# Mutating a minibinder against the Salinicoccus tryptophan-rich sensory protein

The target is the tryptophan-rich sensory protein from Salinicoccus.

Target sequence: MKPVIEFIFHLVTPLILGKTVGKLSTRSAPRQYKKLRQPPFAPPRKIFAPMWTFLYLTMGLAHAIVNKKGNRKASRLFRVHLIINYTWSFLFFRLRKRQLALVNSVMIWVTMYAVVSKFFKVSRLSGFILLPYTLWTTFAAYLTLGSWYLNRKK

Starting binder sequence: SMSRAELERALAFVEEFLRGFEPLERMFEAMRRAIGDDDDEEEDEEVAQRLRQVRRLAEEMRRELRRRLQ

Predicted complex (target, then binder):
Amino acid sequence: MKPVIEFIFHLVTPLILGKTVGKLSTRSAPRQYKKLRQPPFAPPRKIFAPMWTFLYLTMGLAHAIVNKKGNRKASRLFRVHLIINYTWSFLFFRLRKRQLALVNSVMIWVTMYAVVSKFFKVSRLSGFILLPYTLWTTFAAYLTLGSWYLNRKK
Amino acid sequence: SMSRAELERALAFVEEFLRGFEPLERMFEAMRRAIGDDDDEEEDEEVAQRLRQVRRLAEEMRRELRRRLQ
Repeated sequence: MKPVIEFIFHLVTPLILGKTVGKLSTRSAPRQYKKLRQPPFAPPRKIFAPMWTFLYLTMGLAHAIVNKKGNRKASRLFRVHLIINYTWSFLFFRLRKRQLALVNSVMIWVTMYAVVSKFFKVSRLSGFILLPYTLWTTFAAYLTLGSWYLNRKK
Repeated sequence: SMSRAELERALAFVEEFLRGFEPLERMFEAMRRAIGDDDDEEEDEEVAQRLRQVRRLAEEMRRELRRRLQ
């Protein structure tokens, strides 16, 4: 019973925290977001919520697999990466520090590469499960850079 | 006991969870078949079983929440 509960905990924690951070960081976002120019191919808001549910679940599953194998270094790196990931939402939306959000996006991408590389060494399957998230973080960096560039003179 | 508002929020969360969990299960099984290591087969089957247990639990929670909201 405890191993199943631990598995569920690791699986859902990124989702629960991600939803909480999103809610807290974007309370004023509709009014401010309306004024920002967006780069080409920015997806509709309707798609963001279900896509993030799926992506946070892939992250949770990969982390649960790595935890099941007992690799503490990989798990710690993943948790550090999550903190950096959640910080982006506050920097961009709540604090409106677009340059810092851009820097934070680079940190997300770099630490994500480190996490994926480590996860592949622990379990090939856990590394592949993270690939959709990796593609999304690359695209999110494009959106962050594009938003910064289009609004840099404001 | 939970208020009607709390039951509705819990149901919405469980339904959102299942919408993301179903494609996750499909992706896991597809990746397992395509790139699964024979040396890890027993461990990967254990993960598959835990995923099925999570799905069944979430479906039971959805069913119970819907019943309470009738």

All structures and binding effects here are computed and have yet to be confirmed by experiment.

## 1. I35V

In silico, the I35V candidate's affinity is on par with the starting design's. Late in the binder's first helix, I35 rests against target L125 and F128, and its backbone hydrogen-bonds to target R124. The shorter valine loses L125 but keeps the rest, suggesting that the extra reach is dispensable. The starting design stays.

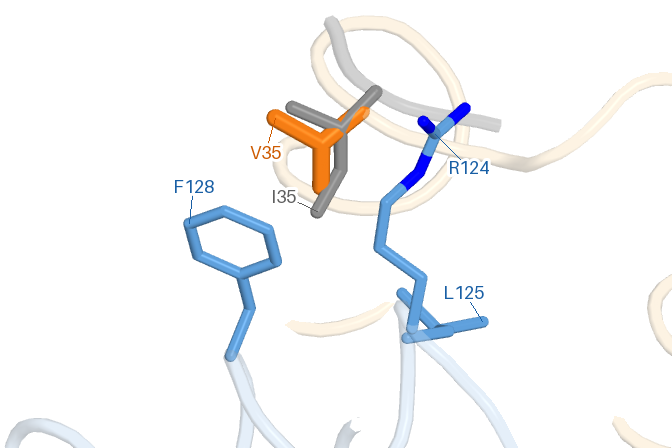
I35V beside target R124, L125 and F128, with the old side chain in gray, the new one in orange and target residues in blue. Each close-up shows one of several predicted models, with close polar atoms joined by dashes; the text goes by what most predictions agree on, which may be fewer bonds.

## 2. L51F

The binder receives L51F, and the predicted outcome is a steep decline in binding. L51, in the second helix, lies against target F7 and L61. With phenylalanine, the binder cannot be placed reliably on the target. The ring is still hydrophobic, but may be too bulky or rigid for the space that leucine fills.

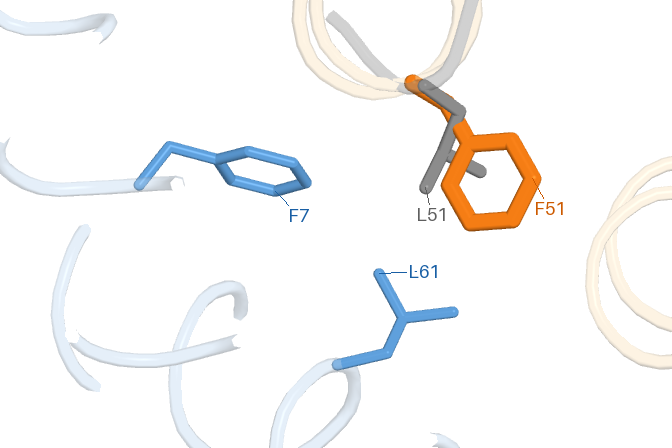
L51F with target F7 and L61.

## 3. F21Y/L24P/R32Q/E46I

The F21Y/L24P/R32Q/E46I candidate is predicted to engage the target far less strongly than the starting design. No dependable complex emerges. Binder F21 and R32 only graze the target, but L24 covers target L57, T58 and L61, and E46 forms a salt bridge with target K68. Proline lacks the backbone NH that a helix needs, which makes L24P a plausible cause, though it is not tested alone.

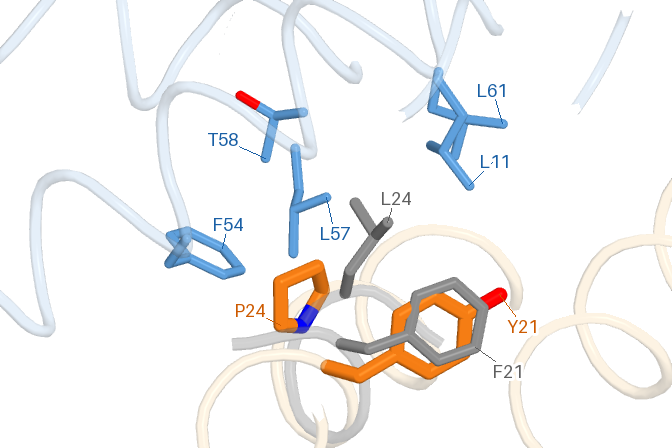
L24P and F21Y, superimposed on the earlier design's pose, with target L11, F54, L57, T58 and L61.

## 4. F28L

Introduced into this binder, F28L is a setback for predicted binding. In the first helix, F28 spans target L61, L125 and I129, whereas leucine reaches only L125. Binder M27, E46 and V47 also lose some packing, although E16 gains contact with target K19. This hydrophobic patch seems to need the ring's breadth.

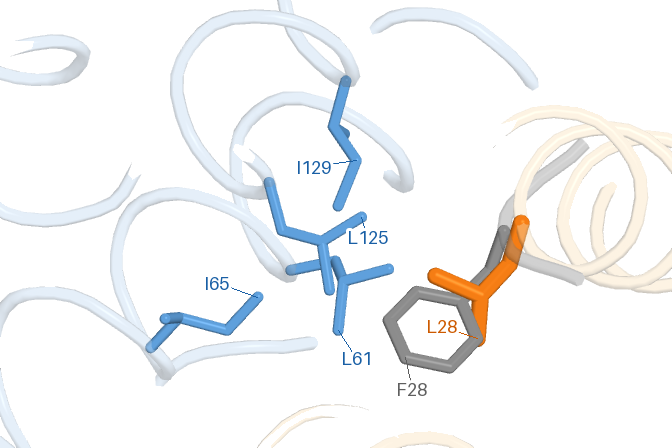
F28L with target L61, I65, L125 and I129.

## 5. E16Y/F17R/D40W/E43Q

The computed affinity of E16Y/F17R/D40W/E43Q falls far below the starting design's. Its position on the target is uncertain. The mutations remove the acids that pair binder E16 with target K19, and binder D40 and E43 with target K69. They also put a charge where F17 meets the nonpolar target residues V12 and L57. Either effect could contribute.

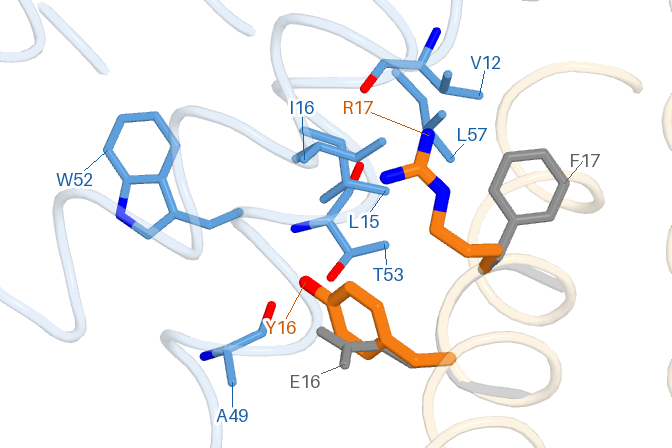
E16Y and F17R, overlaid on the earlier design's pose, with target V12, L15, I16, A49, W52, T53 and L57.

## 6. M31L

The next mutation is M31L, and the predicted outcome is an improvement. In the first helix, M31 contacts target F128 and I129. Leucine keeps both and adds L125. Binder I35 also settles against target R124, while binder F28 loses target I129 and binder R50 loses target K68. Branched and less flexible than methionine, leucine may fit this nonpolar surface more snugly. M31L is carried forward as the best design so far.

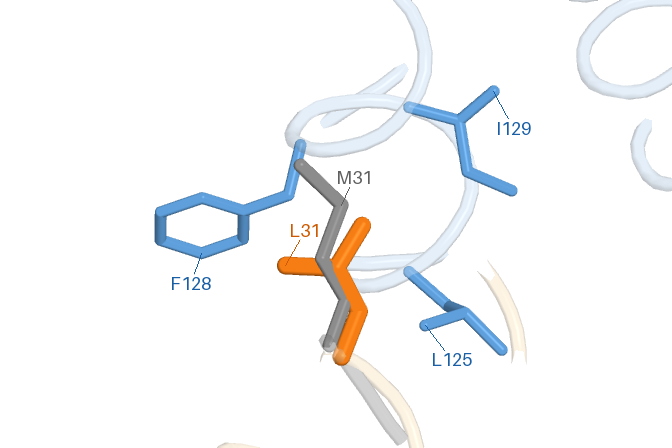
M31L with target L125, F128 and I129.

## 7. E16R/F21Y/L31F/E43D

In the model, E16R/F21Y/L31F/E43D binds much less strongly than the best design so far. Binder E16 has a salt bridge to target K19 and a hydrogen bond to target T53. Arginine loses both and sets a positive charge near that lysine. Binder F31 gives up target L125, Y21 stays marginal, and D43 pairs with target K68 as well as K69. Repulsion is a likely contributor, but the mutations cannot be separated.

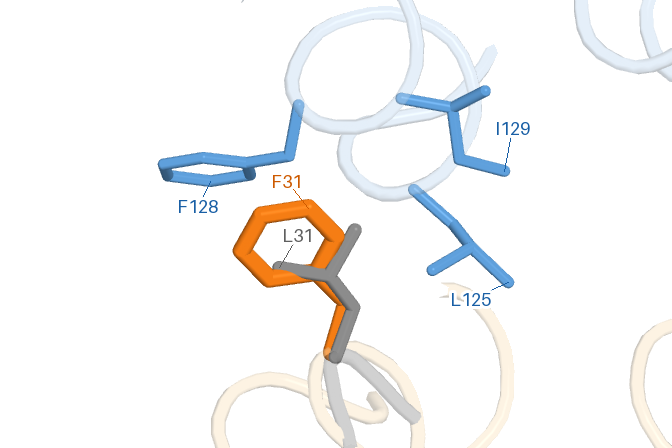
L31F with target L125, F128 and I129.

## 8. M27Y

M27Y is a neutral change for predicted binding. Binder M27, in the first helix, touches target F54, T58, I129 and P132. Tyrosine keeps I129 and P132 and hydrogen-bonds to the backbone of target F128, while binder R50 gains a hydrogen bond to the backbone of target P3. The new bonds may merely offset the lost packing, and the mutation is not kept.

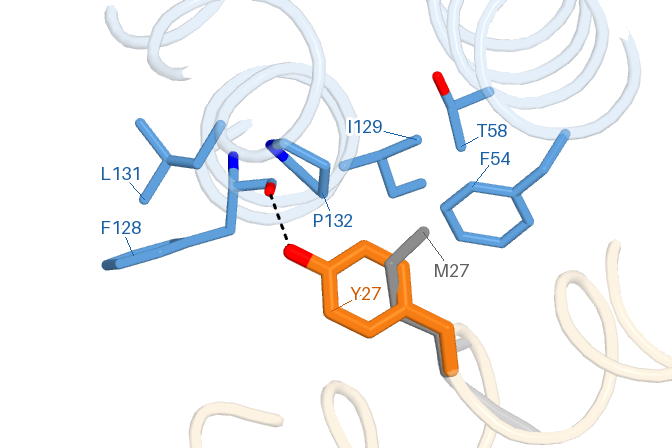
M27Y with target F54, T58, F128, I129, L131 and P132.

## 9. E16D/L31Y/E43G/E46A

In silico, affinity drops sharply for E16D/L31Y/E43G/E46A relative to the best design so far. The model finds no trustworthy binding arrangement. The mutations shorten the acid facing target K19, remove salt bridges to target K68 and K69, and bring a large ring with a hydroxyl to the nonpolar patch around target I129. Glycine may also loosen the second helix. No single cause stands out.

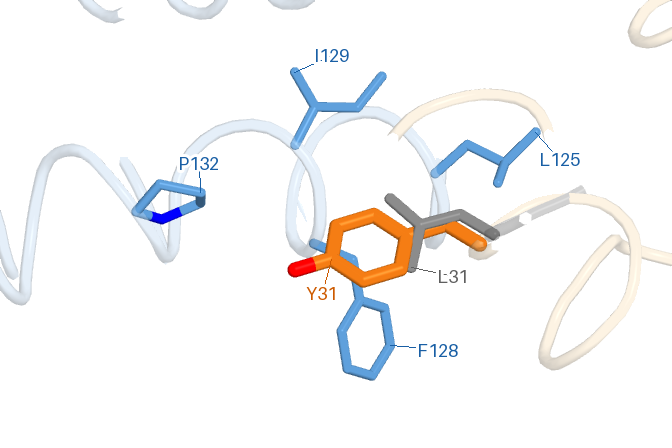
L31Y with target L125, F128, I129 and P132.

## 10. I35V

I35V is made again, now alongside L31, and the predicted outcome is no appreciable change. Where isoleucine leans on target R124, L125 and F128, valine keeps F128 and makes a backbone hydrogen bond to R124. Binder M27 loses target P132. Either side chain appears adequate, and I35 stays.

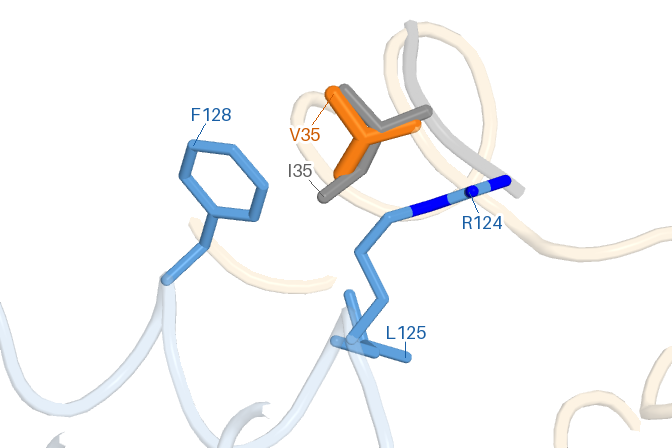
I35V with target R124, L125 and F128.

## 11. F17P

The F17P candidate is expected to engage the target less strongly than the best design so far. In the first helix, F17 contacts target V12 and L57, while proline meets only L15. Packing gained by binder F28, D44 and L51 does not compensate. Both the missing ring and strain in the helix could explain the decline.

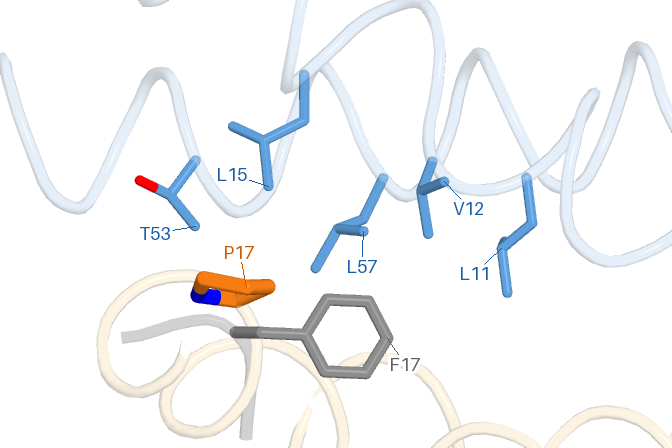
F17P with target L11, V12, L15, T53 and L57.

## 12. R50L

R50L is computed to be about neutral for binding. In the second helix, binder R50 rests on target P3 and F7 without forming a salt bridge. Leucine keeps F7 and trades P3 for V4. The position seems to supply mainly nonpolar contact, which either side chain can offer. R50 stays.

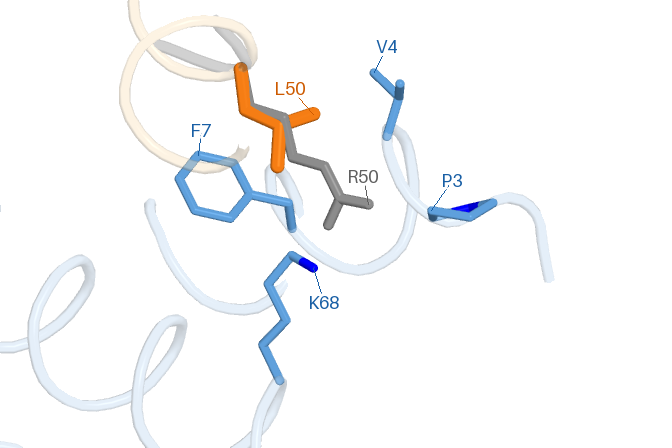
R50L with target P3, V4, F7 and K68.

## 13. E46Y

With E46Y, modelled affinity is level with that of the best design so far. Binder E46 both lies along target K68 and forms a salt bridge with it. Tyrosine keeps only the packing, so this charge pair appears replaceable, at least by a ring that can rest against the lysine. The mutation is not kept.

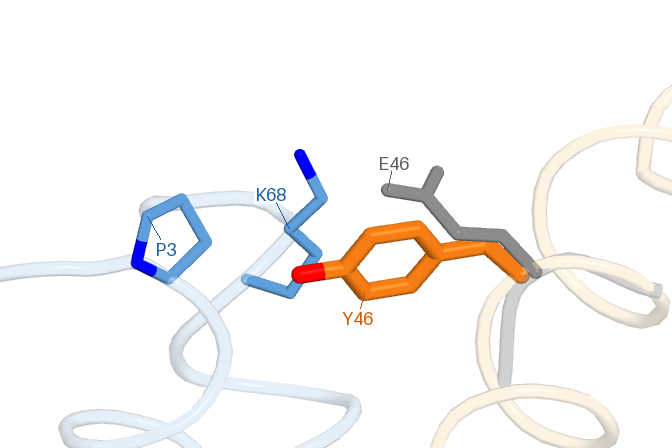
E46Y with target P3 and K68.

## 14. G20A/L24I/R32A/R50Q

The binder takes on G20A/L24I/R32A/R50Q, with essentially no change in predicted binding. Binder A20 meets target T53, which glycine only skims, and I24 keeps target L57 and T58 but swaps L61 for F54. Binder A32 remains peripheral, and Q50 keeps target F7, loses P3 and hydrogen-bonds to K68. These and other small shifts may cancel out, and none of the mutations is carried forward.

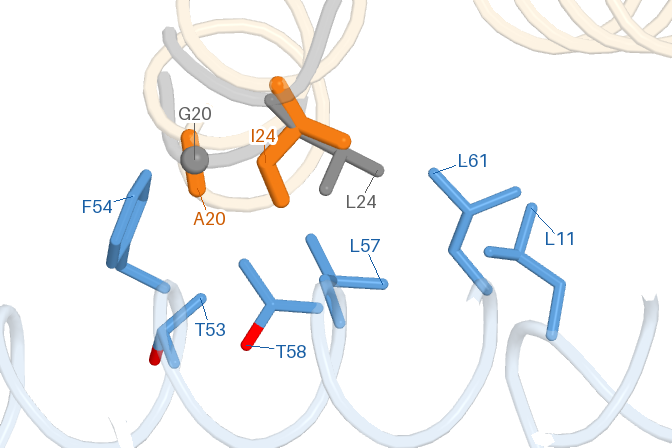
L24I and G20A with target L11, T53, F54, L57, T58 and L61.

## 15. F21L/M27L/I35V/R50L

The F21L/M27L/I35V/R50L candidate is predicted to engage the target more strongly than the best design so far. Binder L50 contacts target V4, F7 and K68, where arginine meets P3 and F7. V35 again keeps target F128 and a backbone hydrogen bond to R124. Position 21 stays marginal, and L27 only brushes the target residues that methionine covers. Elsewhere, binder E16, F17 and D44 gain packing against target K19, L11 and L125, respectively, while binder E46 loses its packing against target K68.

I35V and R50L are each neutral alone, and the other mutations are not tested singly, so the gain belongs to the set. The contacts do not clearly explain it. All four are carried forward.

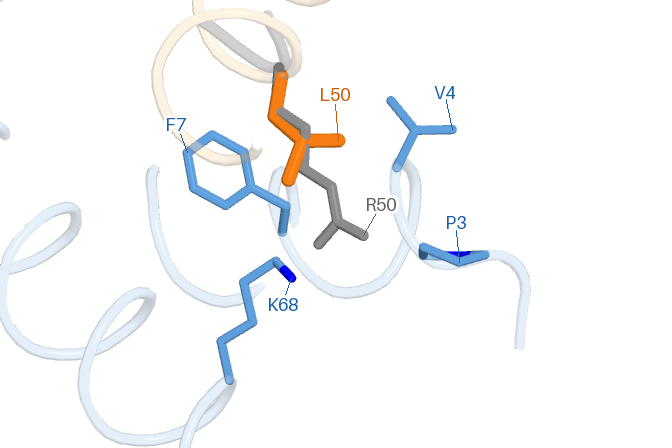
R50L with target P3, V4, F7 and K68.

## 16. V47T

In this binder, V47T is neutral for predicted binding. V47 sits in the second helix against target F7 and I65, and threonine keeps both contacts. Their similar size and branching probably make the hydroxyl tolerable. V47 stays.

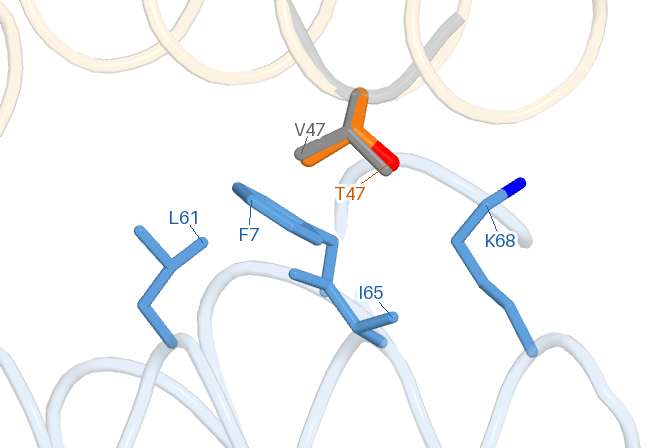
V47T with target F7, L61, I65 and K68.

## 17. F17L/R32N/D40Y/V47K

In silico, F17L/R32N/D40Y/V47K has far lower affinity than the best design so far. No convincing complex forms. Binder F17 loses the ring that covers target L11, V12 and L57, and binder D40 loses the charge that pairs with target K69. V47K brings a long, positive side chain to target F7 and I65, near K68. These are likelier causes than the peripheral R32N, but none is isolated.

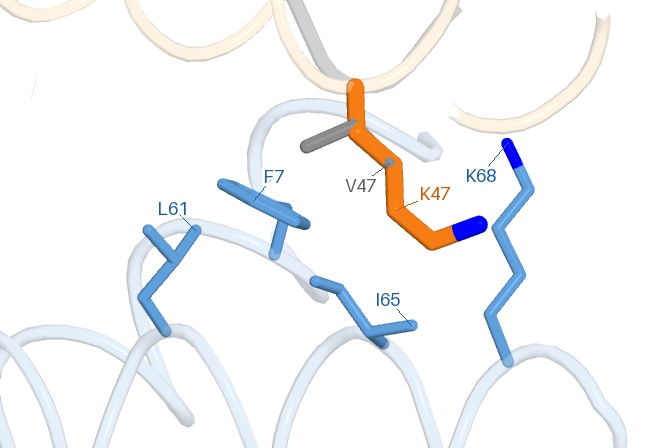
V47K with target F7, L61, I65 and K68.

## The final design

The best design overall is candidate 15, which carries F21L/M27L/M31L/I35V/R50L. Its interface is modelled with confidence, and its predicted binding is far better than the starting design's.

Final binder sequence: SMSRAELERALAFVEEFLRGLEPLERLFEALRRAVGDDDDEEEDEEVAQLLRQVRRLAEEMRRELRRRLQ

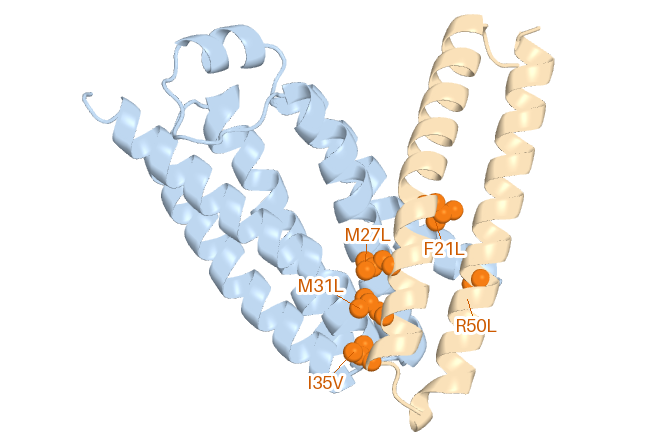
The whole final complex, with the target in pale blue, the binder in pale orange and side chains that differ from the start as orange spheres.

## What this target wants from a binder

The predictions favor two intact helices with well-fitted hydrophobic side chains. On the binder's first helix, F13 meets target L15, I16 and K19, F17 covers target L11, V12 and L57, and L24 covers target L57, T58 and L61. Binder position 28 prefers phenylalanine to leucine against target L61 and L125. Position 31 prefers leucine to methionine beside target F128 and I129.

On the second helix, binder V47, L50, L51 and V54 gather around target F7. Here the predictions favor a small branched residue at 47 and leucine over phenylalanine at 51. Binder positions 27, 35, 46 and 50 are more forgiving.

The best-predicted design also keeps acids opposite the target's lysines: binder E16 with K19, D40 and E43 with K69, and the replaceable E46 with K68. Every candidate that changes E16 fares much worse, although each carries other mutations too.

The predictions argue against proline within the first helix, a smaller side chain at binder position 28 and a larger one at 51. More tentatively, since the evidence comes from combined mutations, they disfavor aromatic rings at binder position 31 and positive charges facing the target's lysines or hydrophobic patches.